Client: The target is a bacterial SHSP domain-containing protein: MAKSDDQAFEVGDWMPVVDIDETEDTFVVKAELPGVEKDDVSVNIDNGVLTIKGEKKTKTEDKKRHRVECTYGSFVRSFTLPQAIKTEKVEAEYKNGILNLTIPKSEEAKPKQIEVKVK

The starting nanobody, numbered sequentially like the target, is: EVQLVESGGGLVQAGGSLRLSCAASGRTLDILFMGWFRQAPGKERTFVARISTINGRTYYADSVKGRFTISRDNAKNTVYLQMNSLKPEDTAIYYCAALMSDEYGQLRNYWGQGTQVTVSS

Computed backbone of the complex, before any changes:
Amino acid sequence: MAKSDDQAFEVGDWMPVVDIDETEDTFVVKAELPGVEKDDVSVNIDNGVLTIKGEKKTKTEDKKRHRVECTYGSFVRSFTLPQAIKTEKVEAEYKNGILNLTIPKSEEAKPKQIEVKVK
Amino acid sequence: EVQLVESGGGLVQAGGSLRLSCAASGRTLDILFMGWFRQAPGKERTFVARISTINGRTYYADSVKGRFTISRDNAKNTVYLQMNSLKPEDTAIYYCAALMSDEYGQLRNYWGQGTQVTVSS
């Protein structure tokens, strides 16, 4: 009797949906993360790659489950941005299970690595 | 591509302590969990401990709770396993592991080469 999570980290099936829109001056990113705590999500941008990672936890241990239709698990989503950005002016807001990022475009392309603080 | 390099293994008497290190290098921003698994002679690899790169939360196998502590140095992408009150049953090859996404967004496990820990009575 072996459990696969005892031999390696368990890989979940859940992948959040994301919209990425572009205005004249910004990229606007919306990620739907229902049931994910703010402390369980992080955002980084490195060399033009936006990375969103997080964990949606289940708390149903030691229960009889009559119907299971929700999805749970860990995720990493990465996106390459098509233009250089102003990394110091990226804004992030997390409210009601929705992560919103506003990422200003740059006129000069220079690679940068930042850690984005989620408010 | 991520690389994981373990160190700190060795021979120790029962009741003693060891501290393992695992340094991650390469593409490390996609790492979600880092941690440790171990494999005793003739047995399957089993979970020991993990730490989340999101918020630093830790989780331990029941057999090591209260004796082992995992921690992380964010600046160096290094995790440590402090192993106290060691028992002969802790004898194993200890593997560092990382869970991170590949280029298609699919999570995969990555492994170090392992470091031997031997606990004598």

Consultant: Every structure and binding effect here is inferred by computation, not observed.

Client: Does lysine in place of the binder's Ile54 leave predicted affinity intact?

Consultant: No, predicted affinity drops sharply. In CDR2, Ile54 rests against the target's Asp40, Val41, Ser42, Lys53 and Gly54, whereas the lysine candidate finds no reliable placement. A positive charge beside the target's Lys53, replacing a hydrophobic contact, is a plausible cause.

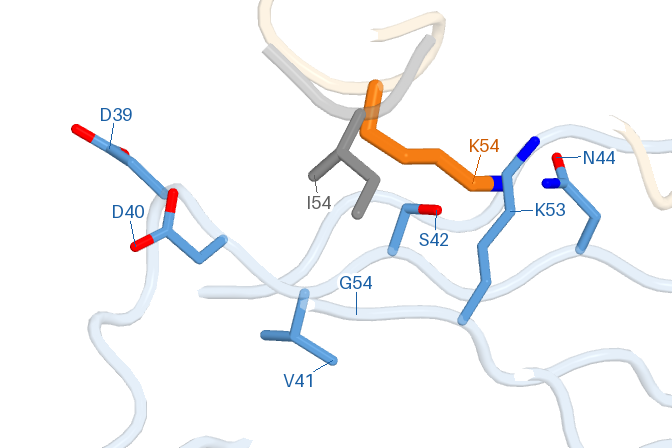
Lysine (orange) in place of Ile54 (gray), overlaid on the earlier pose near the target's Asp40, Ser42 and Lys53 (blue). Only one of the repeated predictions is pictured each time, with dashes for its possible hydrogen bonds; the text counts only contacts that most of the models share.

Client: What's the verdict on proline in place of Leu107, in the binder's CDR3?

Consultant: Neutral, with modelled binding about the same. Leucine touches the target's Ser74, while proline touches Val11 instead. The binder's Phe33 picks up Ser74, and its Asp30 gains a hydrogen bond to the target's Thr51. These exchanges may balance out, and the starting design remains the current lead.

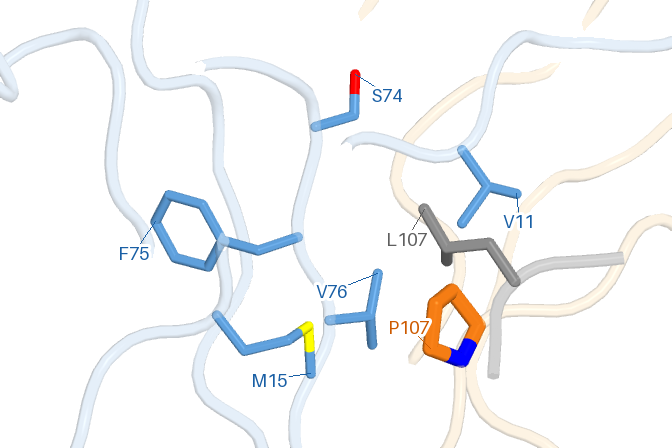
Proline in place of Leu107, with the target's Val11 and Ser74.

Client: Explain whether a candidate with leucine in place of the binder's Arg50 and valine in place of its Thr53 gains or loses predicted affinity.

Consultant: It loses a great deal, and its predicted position becomes uncertain. In the current lead's CDR2, Arg50 lies against the target's Phe9 and forms a salt bridge with Glu55, while Thr53 hydrogen-bonds to the target's Lys53. Neither new side chain can make such polar links, but the blame can't be divided between them.

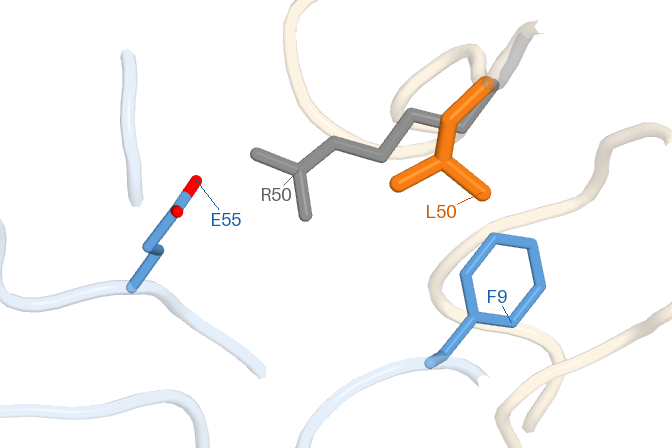
Leucine in place of Arg50, overlaid on the earlier pose beside the target's Phe9 and Glu55.

Client: Does phenylalanine in place of the binder's Ile54 preserve modelled affinity?

Consultant: It actually increases in the model. The ring keeps the target's Asp40, Lys53 and Gly54, gives up Val41 and Ser42, and reaches Glu55. The binder's Leu32 also gains the target's Phe75. A flat ring may cover this stretch of strand better, even though the binder's Arg50 loses its salt bridge. This becomes the current lead.

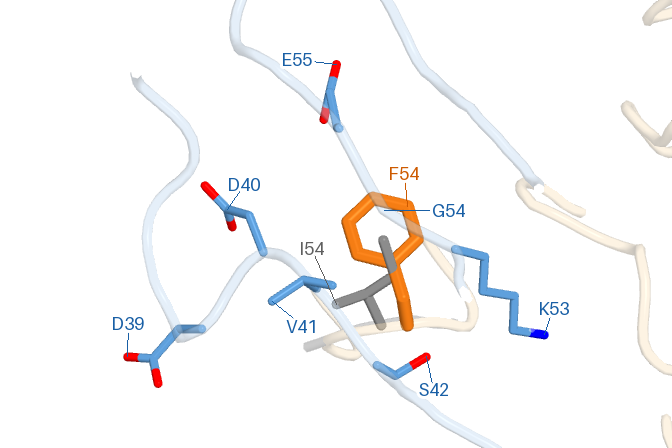
Phenylalanine in place of Ile54, with the target's Asp40, Lys53, Gly54 and Glu55.

Client: What's the verdict on tyrosine in place of the binder's Leu29, together with methionine in place of its Leu99?

Consultant: Unfavourable, with weaker predicted binding. In CDR1, position 29 keeps its backbone hydrogen bond to the target's Lys53, but tyrosine leaves Asp46 for Val49 and Ser78. In CDR3, methionine retains the target's Phe9 and adds Val11. The binder's Asn55 also loses its hydrogen bond to the backbone of the target's Asp39. The bulkier residue may shift the fit, though neither mutation is isolated.

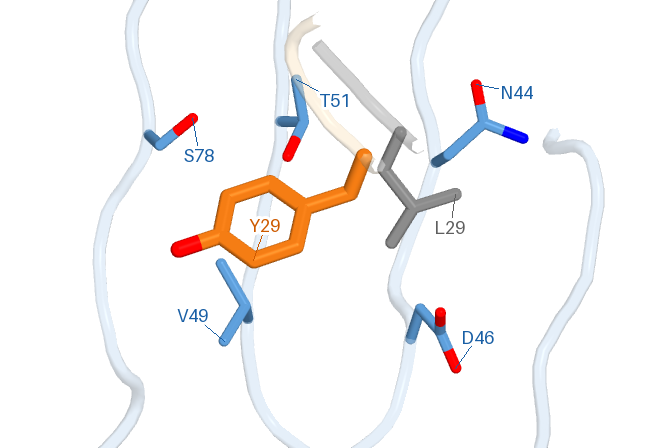
Tyrosine in place of Leu29, with the target's Asp46, Val49 and Ser78.

Client: With asparagine in place of the binder's Asp30, is predicted affinity gained or lost?

Consultant: Neither; it is essentially conserved in the model. Both versions of this CDR1 residue touch the target's Val76 and hydrogen-bond to Ser78, so the negative charge seems dispensable. The current lead keeps aspartate.

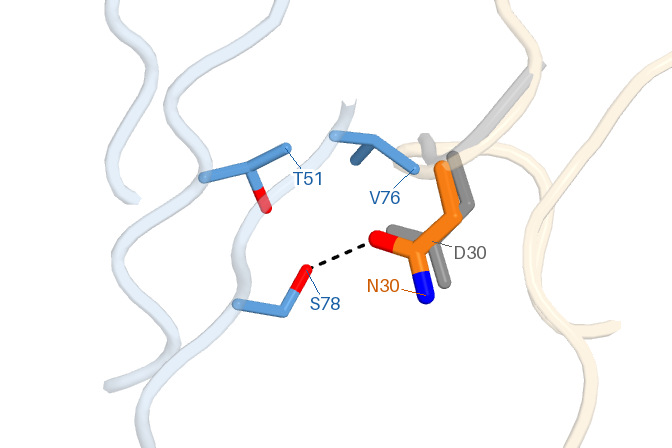
Asparagine in place of Asp30, with the target's Val76 and Ser78.

Client: Does computed affinity survive asparagine in place of Leu32, in the binder's CDR1?

Consultant: No, computed affinity falls steeply. Leucine nestles among the target's Lys53, Ser74, Phe75 and Val76, and with asparagine no dependable complex emerges. Burying a polar amide against that partly hydrophobic patch probably costs too much.

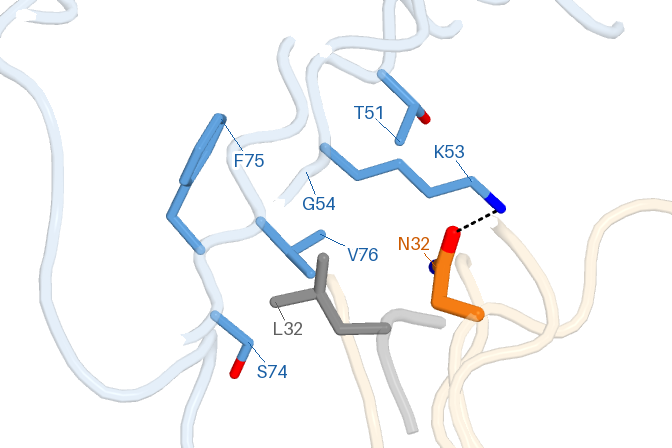
Asparagine in place of Leu32, with the target's Lys53, Ser74, Phe75 and Val76.

Client: And the verdict on phenylalanine in place of the binder's Leu32?

Consultant: Very unfavourable for predicted binding. Again there is no trustworthy pose to replace leucine's contacts. Since phenylalanine is hydrophobic too, greasiness alone seems insufficient: the space beside the target's Phe75 and Val76 may be too tight for a ring.

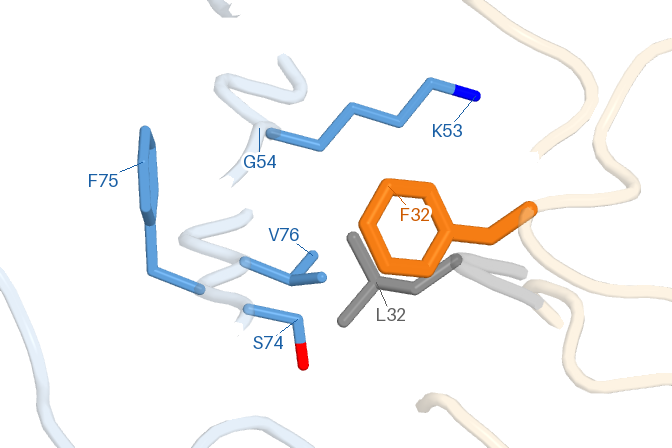
Phenylalanine in place of Leu32, with the target's Lys53, Phe75 and Val76.

Client: Explain whether asparagine in place of the binder's Leu29 raises or lowers predicted affinity.

Consultant: It raises predicted affinity. Leucine merely leans on the target's Asp46, while asparagine hydrogen-bonds to it, and the backbone bond to the target's Lys53 stays. An amide likely suits that carboxylate better than a hydrocarbon does. The current lead now carries Asn29 and Phe54.

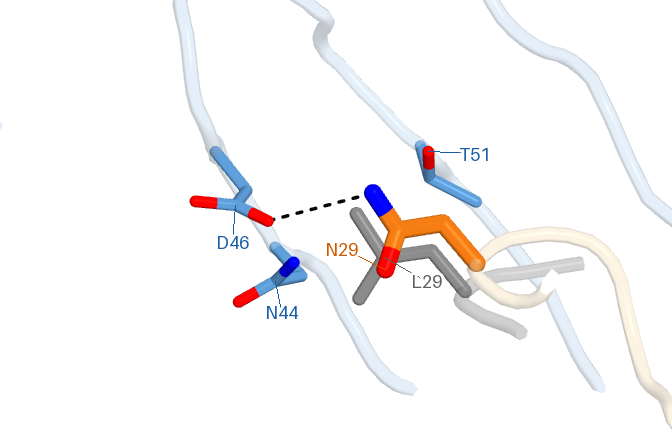
Asparagine in place of Leu29, with the target's Asn44, Asp46 and Thr51.

Client: Does tryptophan in place of the binder's Leu107 leave modelled affinity intact?

Consultant: No, modelled affinity drops heavily. Leucine touches the target's Val11 in the current lead, and tryptophan extends to Met1, Ala2, Ser74, Phe75 and Val76 as well. The binder's Asp30 gains a hydrogen bond to the target's Thr51, but its Leu32 loses the target's Lys53 and Phe75, and its Phe37 loses the target's Asp6. The large ring may be displacing more useful contacts.

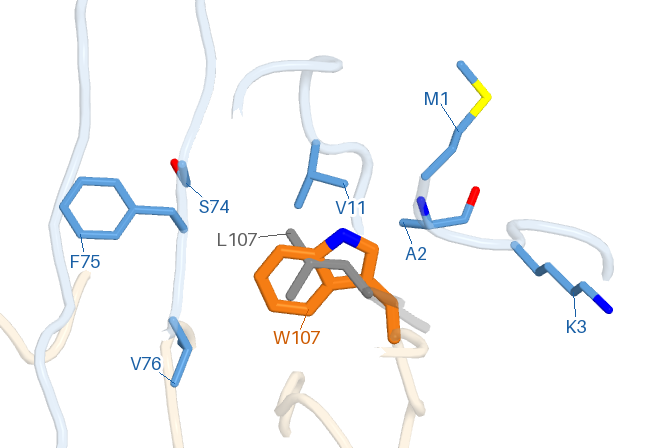
Tryptophan in place of Leu107, with the target's Met1, Ala2, Val11 and Phe75.

Client: What's the verdict on phenylalanine in place of Asn55, in the binder's CDR2?

Consultant: Unfavourable, with far weaker predicted binding. Asparagine hydrogen-bonds to the target's Asp40, and this candidate cannot be placed with any certainty. A bulky nonpolar ring probably suits that acidic loop poorly.

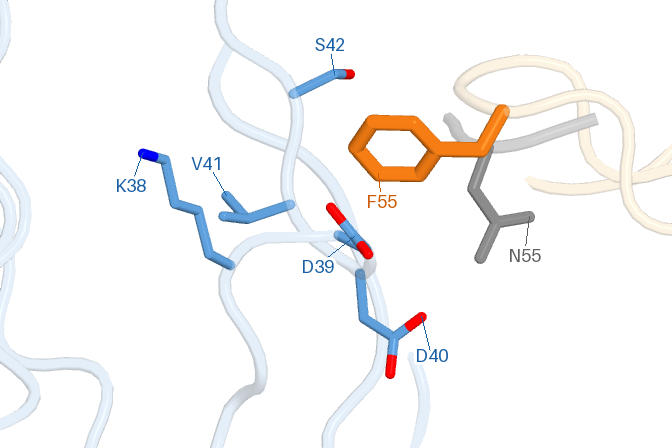
Phenylalanine in place of Asn55, overlaid on the earlier pose near the target's Asp39 and Asp40.

Client: Does a candidate with isoleucine in place of the binder's Phe54 gain or lose predicted affinity?

Consultant: It loses predicted affinity. Restoring the original residue trades the target's Glu55 for Val41. The binder's Phe33 lets go of the target's Ser74, although its Leu107 gains that residue and its Ser101 gains the target's Val76. The ring's advantage thus persists alongside Asn29, and it stays.

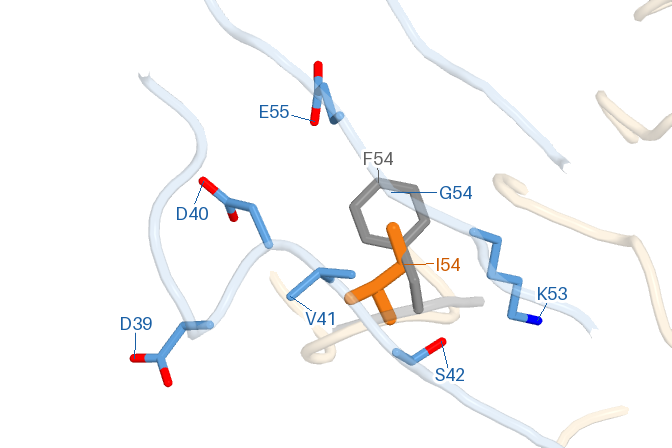
Isoleucine in place of Phe54, with the target's Val41, Lys53 and Glu55.

Client: Is predicted affinity intact with valine in place of the binder's Leu32 and threonine in place of its Leu107?

Consultant: It actually rises in the prediction. Valine keeps only the target's Val76, giving up Lys53, Ser74 and Phe75, while threonine touches the target's Val11 as leucine does. The contacts don't explain the gain. Smaller side chains may ease crowding, but neither mutation can be credited alone. Both join the current lead.

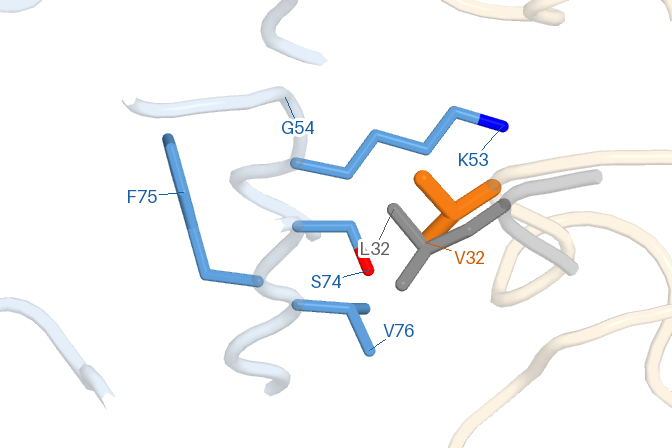
Valine in place of Leu32, with the target's Lys53, Ser74, Phe75 and Val76.

Client: What's the verdict on valine in place of the binder's Phe54?

Consultant: Unfavourable, as modelled binding weakens. Like isoleucine, valine touches the target's Val41 and misses Glu55. The binder's Phe33 moves from the target's Ser74 to Glu55, and its Thr107 loses the target's Val11. Short branched side chains appear to cover this surface less well than the ring.

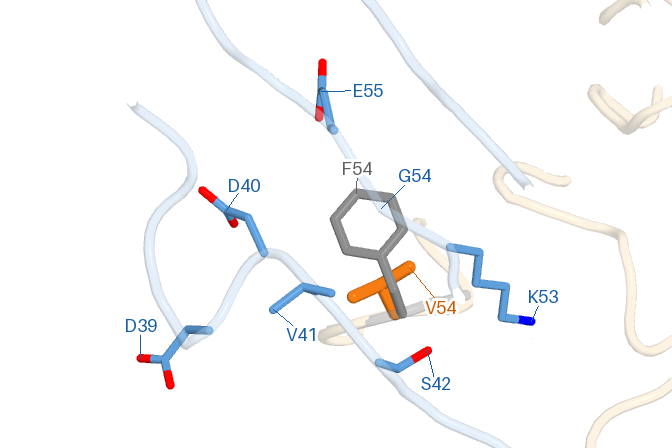
Valine in place of Phe54, with the target's Val41, Gly54 and Glu55.

Client: Explain whether aspartate in place of Ser101, in the binder's CDR3, adds to or reduces predicted affinity.

Consultant: It greatly reduces predicted affinity, leaving no convincing pose. Serine only grazes the target's Val76, so lost contact hardly accounts for that. A larger, charged group may be unwelcome beside this hydrophobic residue.

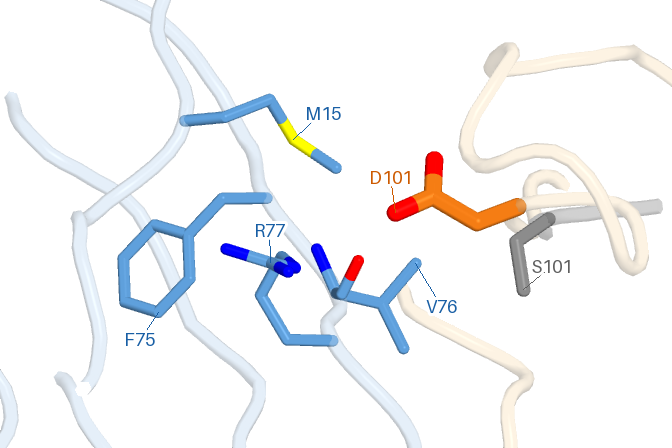
Aspartate in place of Ser101, overlaid on the earlier pose near the target's Met15, Val76 and Arg77.

Client: Does tyrosine in place of the binder's Asn55 maintain computed affinity?

Consultant: No, computed affinity plunges, and the binding arrangement is unresolved. In the current lead, asparagine hydrogen-bonds to the target's Asp40 and the backbone of Asp39. Tyrosine's hydroxyl offers no rescue, presumably because the loop wants a short polar side chain.

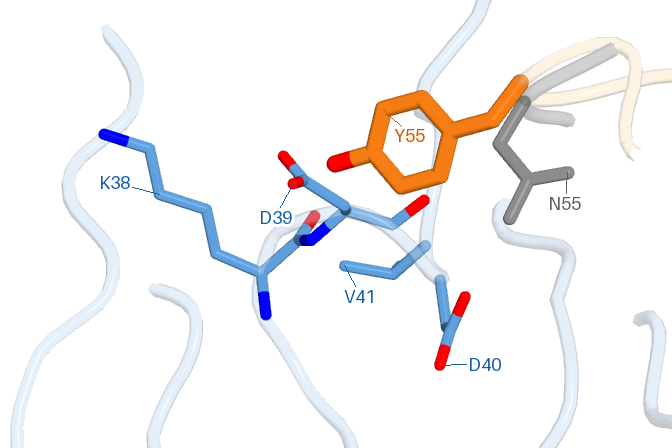
Tyrosine in place of Asn55, overlaid on the earlier pose near the target's Asp39 and Asp40.

Client: What's the verdict on arginine in place of the binder's Ser101?

Consultant: Strongly unfavourable for predicted binding. Serine's light touch on the target's Val76 gives way to a complex that can't be modelled reliably. With both charges faring badly, the trouble is probably added bulk or charge of either sign.

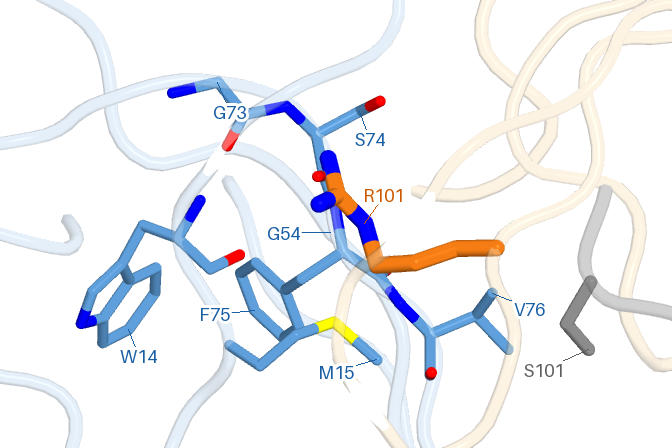
Arginine in place of Ser101, overlaid on the earlier pose near the target's Met15, Phe75 and Val76.

Client: With glutamine in place of Phe33, in the binder's CDR1, is predicted affinity gained or lost?

Consultant: Much of the predicted affinity is lost. Phenylalanine lies against the target's Phe9 and Ser74. Glutamine still touches Phe9 and hydrogen-bonds to Glu55 and Ser74, but the binder's framework residues Glu44 and Arg45 lose their hydrogen bonds to the target's Gln7. The aromatic contact may help hold that N-terminal segment in position.

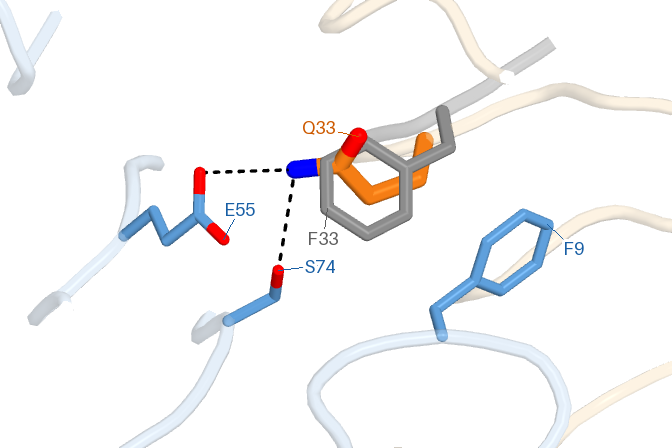
Glutamine in place of Phe33, with the target's Phe9, Glu55 and Ser74.

Client: Which design comes out best overall?

Consultant: The one carrying Asn29, Val32, Phe54 and Thr107, which has a confidently modelled interface and is predicted to bind far better than the start: EVQLVESGGGLVQAGGSLRLSCAASGRTNDIVFMGWFRQAPGKERTFVARISTFNGRTYYADSVKGRFTISRDNAKNTVYLQMNSLKPEDTAIYYCAALMSDEYGQTRNYWGQGTQVTVSS

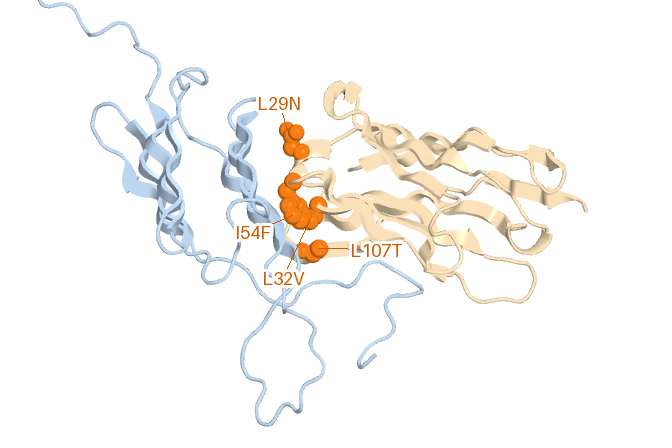
The whole final complex, with the target pale blue, the binder pale orange and the changed side chains as orange spheres.

Client: What does this target want from a binder?

Consultant: The predictions favour enclosing the target's Phe9 with the binder's Phe33, Phe37, Phe47 and Leu99, while its Glu44, Arg45, Phe47 and Asn109 hydrogen-bond along that N-terminal segment. The target's Lys53 takes hydrogen bonds from the binder's Thr53 and its backbone at 29 and 31.

On the binder, they favour an aromatic ring at 54, and asparagines at 29 and 55 facing the target's Asp46 and Asp40. Position 30 accepts aspartate or asparagine, 101 does best as serine, and compact valine at 32 with threonine at 107 works as a pair.

They argue against lysine or branched aliphatic residues at 54, rings at 32 or 55, tryptophan at 107, charges at 101, amides at 32 or 33, and making 50 and 53 nonpolar together. Across this surface, matching size and polarity appears to matter more than adding contacts.